# A nanobody against a bacterial putative restriction endonuclease domain

The starting design was a 124-residue nanobody that sat with all three CDR loops against a bacterial putative restriction endonuclease domain-containing protein. All structures and outcomes here were computed predictions, untested by experiment.

Target sequence: MEAAHYREHYTVDDYRLWEGDWELIDGVPLAMVPSPGITHQRLAGKIFTQLSGVLDDCPRCEALFEIDVEFSRDTVVRPDVLVLCQPPEGERLTRAPEWIFEILSPHTARRDEEAKFRLYCDEGVSHYVLVYPDARKAKVYRLVDGAYRKVGDFRDERHRFELPDCAVDFDFERLWDGNHAPAG

Starting nanobody: QVQLVESGGGLVQAGDSLRLACAASGITDSIYAMGWFRQAPGKEREYIARIDLLDGDTYYADSVKGRYTISRDNAKNTAYLQMNSLKPEDTANYYCAASDDFDDGRKEGDYAYWGQGTQVTVSS

In silico complex, binder last:
């Protein structure tokens, strides 16, 4: 049954007036964790640092973190880390980045993951990486003919990502060093 | 929180096919994967197959690869196990399991929820 009765439908104009940390997907607000924990922030930092380094060979691309992406008038998300391979038209990002990383936790609702998976596919994000800190694993998806194809599960492997006019190797082993239990 | 109910077990002859179903109910938003295990008399519980609910990716134990297919219908919160070319060695109690964690999913401990099991008996 469709919730024809339905509708709260919010826009980016509404979103900009809200207090707290939110995302907006097809007019429906999603609450964010306002203060991510150490594990999350350490991983985000490691991802960003490696991207910043490897993108020295890709002068058209840059890594950004914790920035809103306005996909449409009713859809705004804030990926953990992204790569943008063309300069934005100002201080707001209003087009699909080429590469998104999302760091997930056991408390993330599956329906929110499904919504973002579909959104990024539909908006044309070429590379989507889901990072699972507790499992020390990443799932990598590549956009092919309008659908995500799973490249694989990555733990300590390297993978070559194709970007506009360049390609970079990303080393998943490097994500886990600070998250690793001390060696006995 | 999550209840799993298996169905479709029974007695079949070697070479036959059988389809098991596992219906999940309750707070199903909390599960990330569903899997199947089996336990033959006198043996330890054996991992059979897993399906990730986000992307539909599937994983199989070597003992059943090529003969079994796991699938899902997220709208019905149901996982299926299609078992083809059954052998007497496939005789076991088959358990559905669901994970609320991102582990690899090949061990009993990776699964928080379990069904009661459905018996599959394959006669020669």
């Amino acid at each position: 049954m469709e919730a024809a009765h339905y509708r709260e439908h919010y826009t980016v104009d509404d979103y900009r007036l809200w207090e707290g940390d939110w995302e907006l997907i097809d007019g429906v607000p999603l609450a964010m964790v306002p203060s991510p924990g150490i594990t999350h922030q350490r991983l985000a930092g490691k991802i960003f640092t490696q991207l910043s380094g490897v993108l020295d060979d890709c002068p058209r691309c840059e890594a950004l973190f914790e920035i809103d992406v306005e996909f449409s008038r009713d859809t705004v998300v804030r990926p953990d880390v992204l790569v943008l391979c063309q300069p934005p038209e100002g201080e707001r990002l209003t087009r699909a980045p080429e590469w998104i990383f999302e760091i997930l936790s056991p408390h993330t609702a599956r329906r929110d993951e499904e919504a973002k998976f579909r959104l990024y596919c539909d908006e044309g994000v070429s590379h989507y990486v889901l990072v699972y800190p507790d499992a020390r694993k990443a799932k990598v998806y590549r956009l092919v003919d309008g659908a995500y194809r799973k490249v694989g599960d990555f733990r300590d492997e390297r993978h070559r990502f194709e970007l506009p006019d360049c390609a970079v190797d990303f080393d998943f082993e490097r994500l886990w060093d600070g998250n690793h239990a001390p060696a006995g | 929180q999550v209840q799993l109910v298996e169905s479709g077990g029974g007695l079949v002859q070697a070479g036959d096919s059988l389809r098991l179903a596992c219906a999940a109910s309750g707070i199903t938003d909390s599960i990330y994967a569903m899997g199947w295990f089996r336990q033959a008399p006198g043996k330890e519980r054996e991992y059979i197959a897993r399906i990730d609910l986000l992307d539909g990716d599937t994983y199989y134990a070597d003992s059943v690869k090529g003969r079994y297919t796991i699938s899902r219908d997220n709208a019905k919160n149901t996982a299926y196990l299609q078992m083809n070319s059954l052998k007497p060695e496939d005789t076991a109690n088959y358990y559905c399991a669901a994970s609320d964690d991102f582990d690899d999913g090949r061990k009993e401990g990776d699964y928080a929820y379990w069904g009661q099991g459905t018996q599959v008996t394959v006669s020669s």

Numbering is sequential along each chain and follows no antibody scheme. CDR1 lay against target residues P106 to R111, where a loop entered a helix. CDR2 presented aspartates to target lysines K139 and K150, and CDR3 rested F102 against target S105, P106 and Y132. Each nanobody mutant was built from, and compared with, the best design so far, called the baseline.

## CDR1, CDR2 and the target helix

The first mutant combined D29->G, Y32->R, D104->E and K107->G. D29 had formed a salt bridge with target R111, while Y32 lay against R110 and hydrogen-bonded to the target backbone. D104 had grazed target R155, and K107 had no stable partner. Were the binder to take on these replacements, the predicted result would be a large loss of binding. No reliable pose emerged. Removing an acid and adding an arginine beside two target arginines may have been unfavorable.

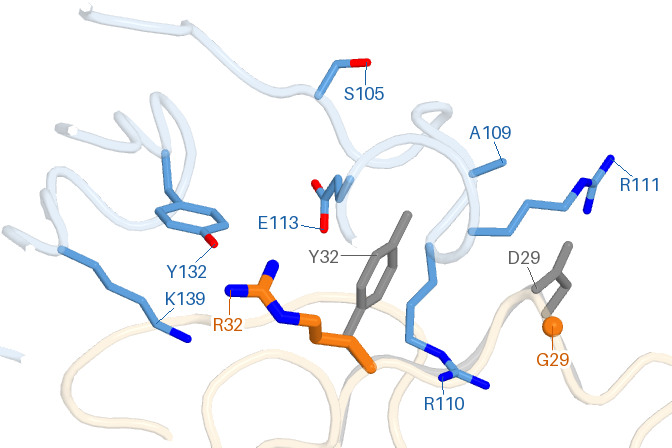
Y32->R and D29->G are overlaid on the baseline pose near target R110 and R111, with old side chains gray, new ones orange and target residues blue. The close-ups each come from a single predicted structure, whose polar contacts are dashed; the description keeps to bonds found in a majority of the models.

Y32->W and D104->I changed the same tyrosine and peripheral aspartate. The predicted call was enhanced binding, and this became the baseline. W32 lay against target T108, A109, R110 and E113, while binder D103 gained contacts with Y132 and D134. I104 found no steady partner, so the broader aromatic ring was the likelier contributor, although it was not tested alone.

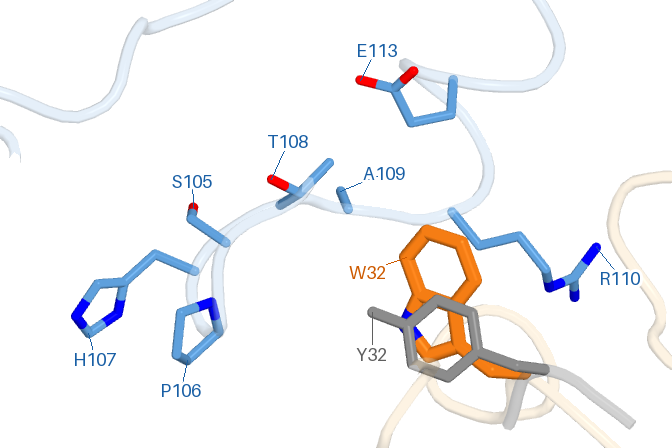
Y32->W is shown with target T108, A109, R110 and E113.

Next came W32->Q, D52->W, L54->F and D55->W. W32 had lain against the start of the helix, L54 had touched target E113 and E114, and both aspartates had paired with K139. The modelled complex bound far less tightly than the baseline. Its pose was uncertain, but trading two salt bridges for bulky rings while losing W32 was a plausible cause.

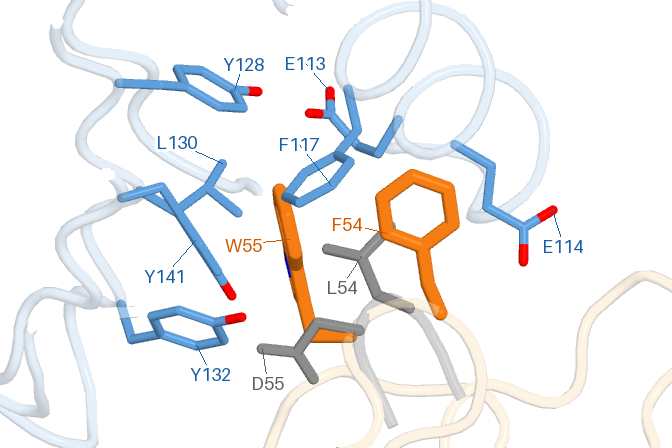
D55->W and L54->F are overlaid on the baseline pose near target E113, E114 and Y141.

## CDR3 and position 52

F102->V and D103->L altered CDR3. F102 had covered target L104, S105, P106 and Y132, and D103 had hydrogen-bonded to the backbone of D134 and A135, despite sharing D134's charge. This mutant was predicted to lose affinity. V102 reached only L104 and Y132, L103 touched D134 and A135 without those hydrogen bonds, and binder D57 lost its salt bridge to K139. Together, these losses probably outweighed any relief of repulsion.

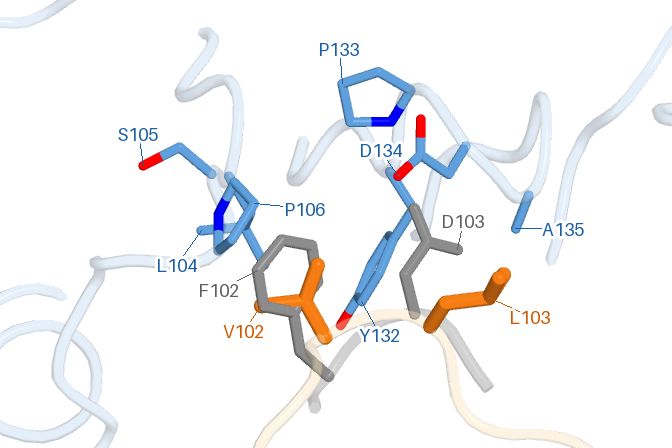
F102->V and D103->L are shown with target L104, P106, Y132 and D134.

The same pair was then joined by I31->V and D52->E. The backbone of I31 had hydrogen-bonded to target R110, and D52 had paired with K139. Binding was expected to increase, and all four replacements were carried forward. V31 kept the backbone bond, E52 reached both K137 and K139, and binder D29 gained a backbone bond to R110. V102 touched only target L104, and L103 had no stable contact. Comparison with the previous mutant credited V31, E52 or both, with glutamate's longer reach the clearest explanation.

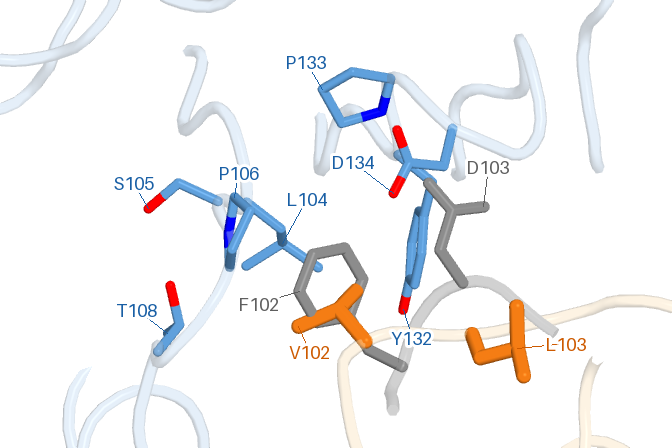
F102->V and D103->L are shown with target L104, T108, Y132 and D134.

E52->D and V102->L shortened the acid between the two lysines and enlarged the residue touching target L104. With these replacements, the predicted result was a large loss of binding. D52 kept only K139, and although L102 touched more of the target, binder W32 and D101 lost hydrogen bonds to its backbone. Extra nonpolar contact apparently did not repay the polar losses.

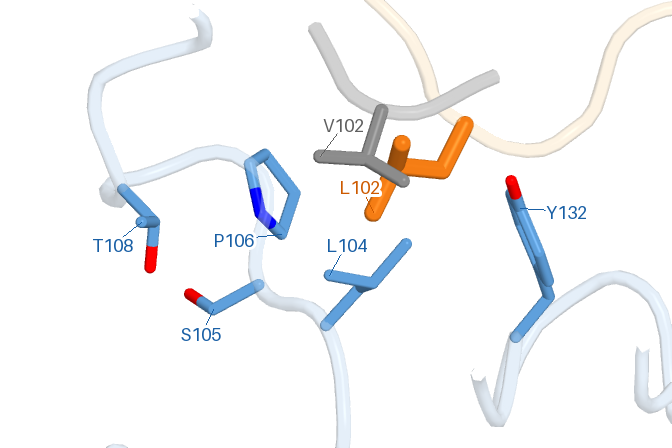
V102->L is shown with target L104, S105, P106 and Y132.

## Position 29 and the target arginines

D29->Y and D101->L replaced two acids. D29 had contacted target A109, R110 and R111, and D101 had hydrogen-bonded to the backbone of H107. The predicted call was sharply reduced binding. No dependable pose was found, though losing the R111 salt bridge was a reasonable suspect.

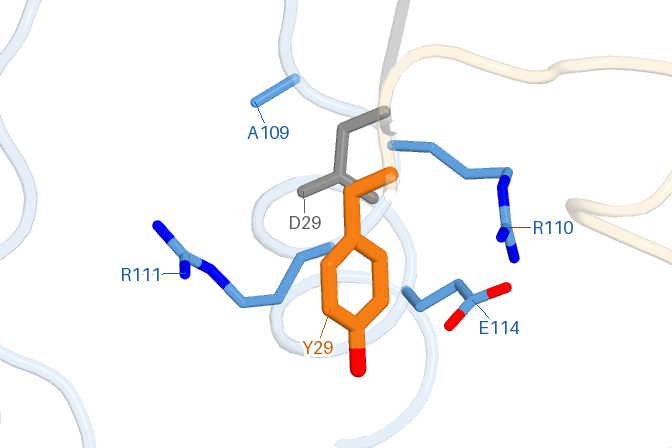
D29->Y is shown with target A109, R110 and R111.

Another mutant carried D29->F, W32->G, E52->D and R106->E. D29 had paired with target R111, W32 had contacted L104, T108, R110 and E113, and E52 had bridged the lysines. Binder R106 had no regular partner. The modelled complex bound far less tightly and had no trustworthy pose. Several anchors changed together, so none could be blamed alone.

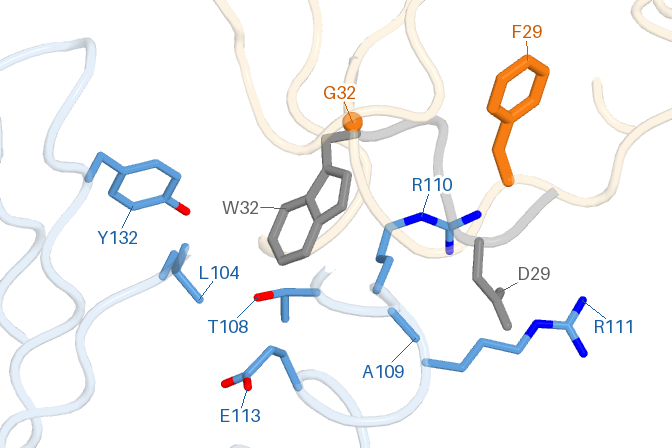
W32->G and D29->F are overlaid on the baseline pose near target T108, R110 and R111.

## CDR2 and the target strands

I27->T, R50->K, D57->E and I104->L came together. R50 had sat near the like charge of target K137, and D57 had paired with K139 and K150. I27 had brushed target R110, and I104 had brushed Y132 and A135. The mutant was predicted to lose affinity. The pose shifted, E57 touched K150 without a salt bridge, and binder E52 and D55 lost their bridges to K137 and K139, respectively. New contacts with target E114, F117 and A135 apparently did not compensate.

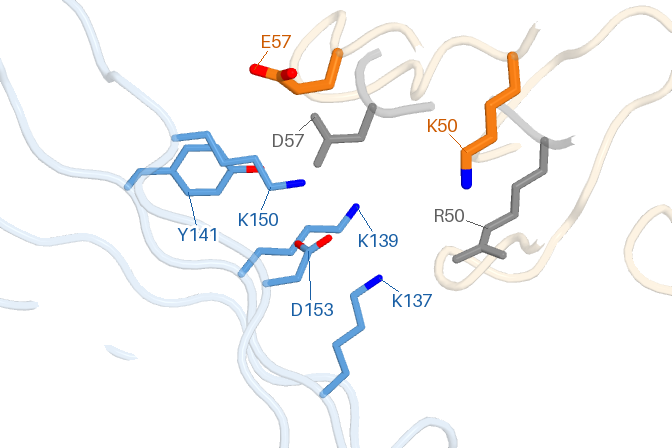
D57->E and R50->K are shown with target K137, K139 and K150.

I27->F, E52->R, L54->M and Y59->W followed. Besides I27's light touch on target R110 and E52's lysine bridges, these affected L54 against E113 and E114, and Y59's hydrogen bonds to K150 and D153. Binding was expected to decrease greatly. The binder could not be placed reliably, and an arginine facing two lysines was a likely liability.

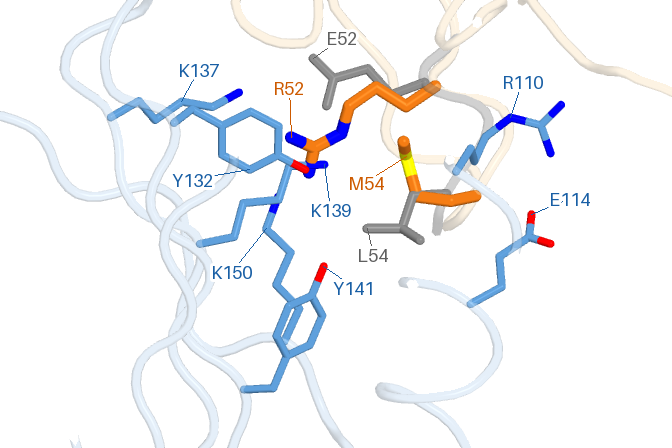
L54->M and E52->R are overlaid on the baseline pose near target E114, K137 and K139.

D57->N and I104->L changed the acid paired with target K139 and K150 and the residue skimming Y132 and A135. Were the binder to adopt both, the predicted result would be a large loss of binding. No convincing pose remained. Asparagine resembles aspartate in shape but is neutral, suggesting that charge mattered, though L104 in the binder may have contributed.

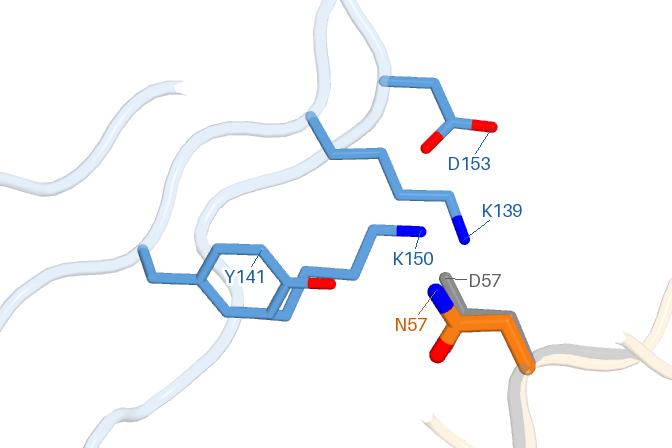
D57->N is overlaid on the baseline pose near target K139, K150 and D153.

## Across CDR1 and CDR2

D29->E, V31->P, D57->T and Y59->F spanned both loops. D29 and V31 had made backbone bonds to target R110, D57 had paired with the lysines, and Y59 had bonded to K150 and D153. The predicted call was greatly reduced binding, with the pose unresolved. Proline may have distorted CDR1, while CDR2 gave up a charge and the tyrosine hydroxyl.

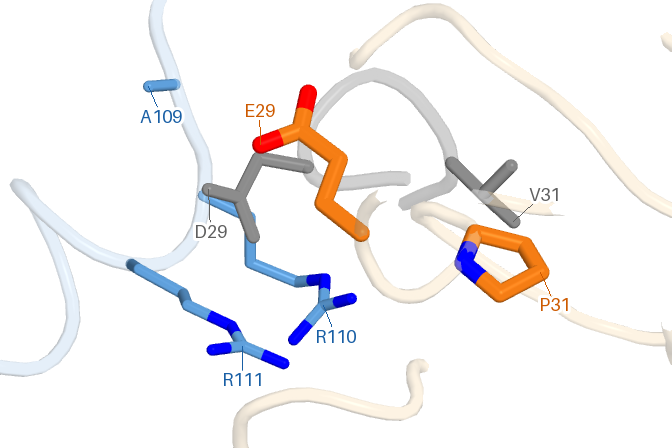
D29->E and V31->P are overlaid on the baseline pose near target A109, R110 and R111.

D29->R, E52->D, Y59->Q and D101->M changed the respective partners of target R111, the K137 and K139 pair, D153 and H107. The modelled complex bound much less tightly than the baseline. Without a reliable pose, repulsion between binder R29 and target R111, and the shorter reach of D52, remained only possibilities.

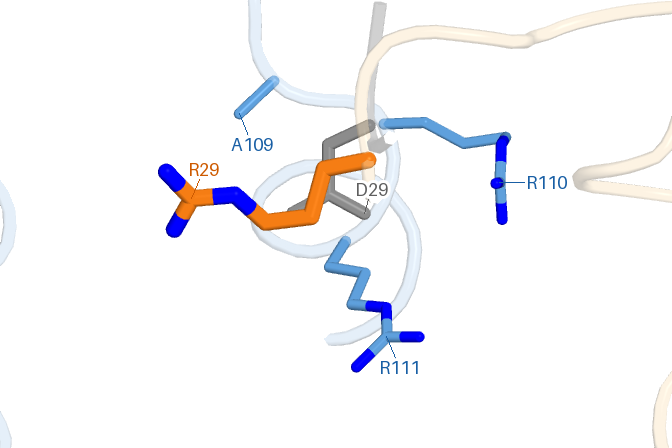
D29->R is overlaid on the baseline pose near target R110 and R111.

## The target's P106 loop and K150 strand

D101->G and R106->I replaced the acid bonded to the backbone of target H107 and an arginine with no lasting contact. Binding was expected to increase, and both entered the baseline. G101 only grazed target P106, and I106 had no steady partner. However, binder V102 now lay against P106 and formed a backbone hydrogen bond with it, while W32 reached Y132. Glycine's flexibility may have let CDR3 settle closer, though neither replacement was isolated.

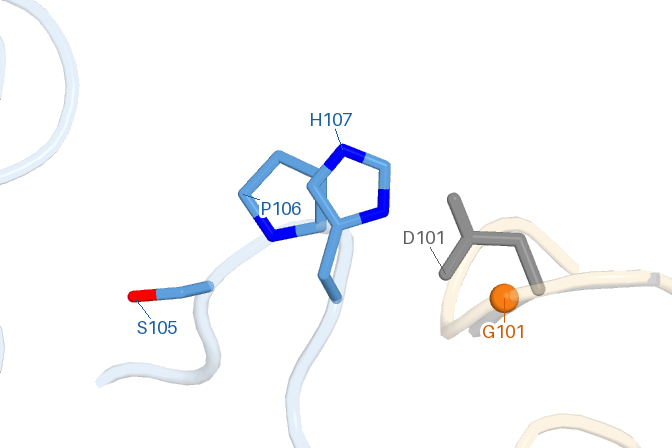
D101->G is shown with target S105, P106 and H107.

D57->E and Y59->D altered the acid bridging target K139 and K150 and the tyrosine bonded to D153. This mutant was predicted to lose affinity. E57 paired only with K150, and D59 made no stable contact, perhaps because D153 repelled it. The longer acid, useful as it seemed at position 52, appeared a poorer fit at 57.

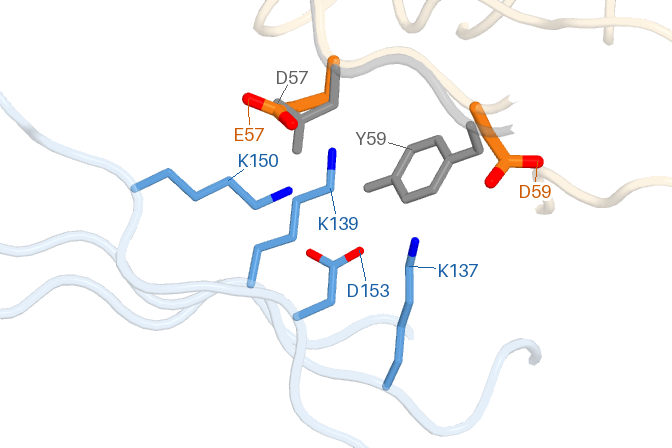
D57->E and Y59->D are shown with target K139, K150 and D153.

L53->E and V102->Q made two nonpolar residues polar. L53 had rested on target R110, and V102 on L104, P106 and Y132. The predicted result was a large loss of binding, with no credible pose. Burying polar groups may have been costly, even with an arginine near the new acid.

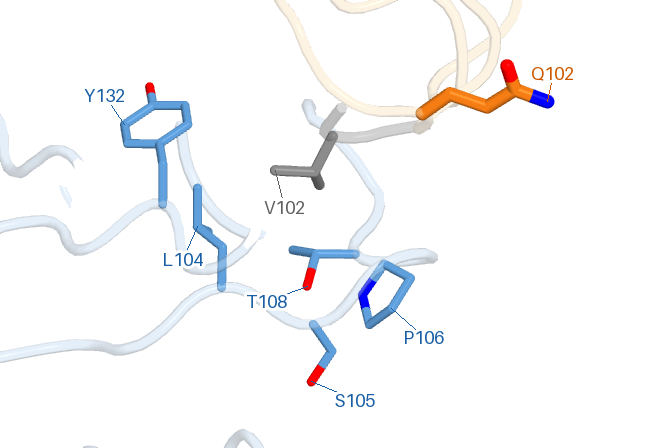
V102->Q is overlaid on the baseline pose near target L104, P106 and Y132.

D57->T and L103->W replaced the partner of target K139 and K150 and a leucine touching D134. The predicted call was reduced binding. T57 only brushed K150, W103 lay against A135, and binder W32 lost contact with Y132. The missing salt bridges were a likely cause, although the tryptophan may have shared responsibility.

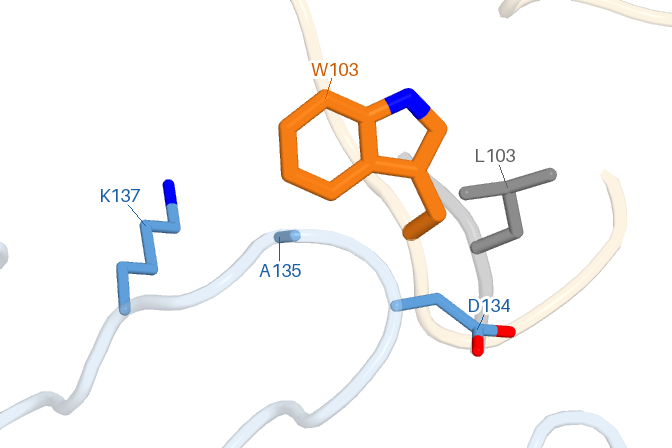
L103->W is shown with target D134, A135 and K137.

## The whole interface

The best design carried I31->V, Y32->W, D52->E, D101->G, F102->V, D103->L, D104->I and R106->I. It was predicted to bind far better than the start, with moderate confidence in its interface.

Final nanobody: QVQLVESGGGLVQAGDSLRLACAASGITDSVWAMGWFRQAPGKEREYIARIELLDGDTYYADSVKGRYTISRDNAKNTAYLQMNSLKPEDTANYYCAASDGVLIGIKEGDYAYWGQGTQVTVSS

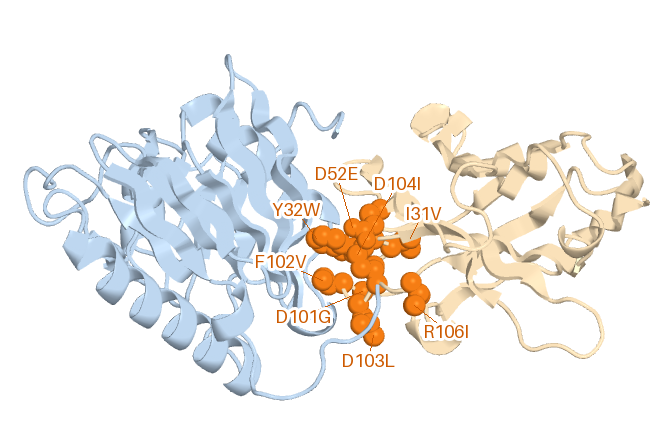
The final complex is shown with the target pale blue, the binder pale orange and side chains that differ from the start as orange spheres.

In CDR1, the predictions favored aspartate at 29 beside target R111 and tryptophan at 32 spanning L104, T108, R110, E113 and Y132. In CDR2, they favored acids of suitable length facing target K137, K139 and K150: glutamate at 52 and aspartates at 55 and 57. Leucines at 53 and 54 covered the helix, and tyrosine at 59 bonded to target D153. In CDR3, the preferred combination placed glycine at 101 and a compact, nonpolar valine at 102 against target P106.

Because replacements always came in groups, these individual preferences remained inferences. The predictions argued against removing the lysine-facing acids, adding positive charge opposite the target's basic residues, shrinking W32, or making the nonpolar contacts at 53 and 102 polar.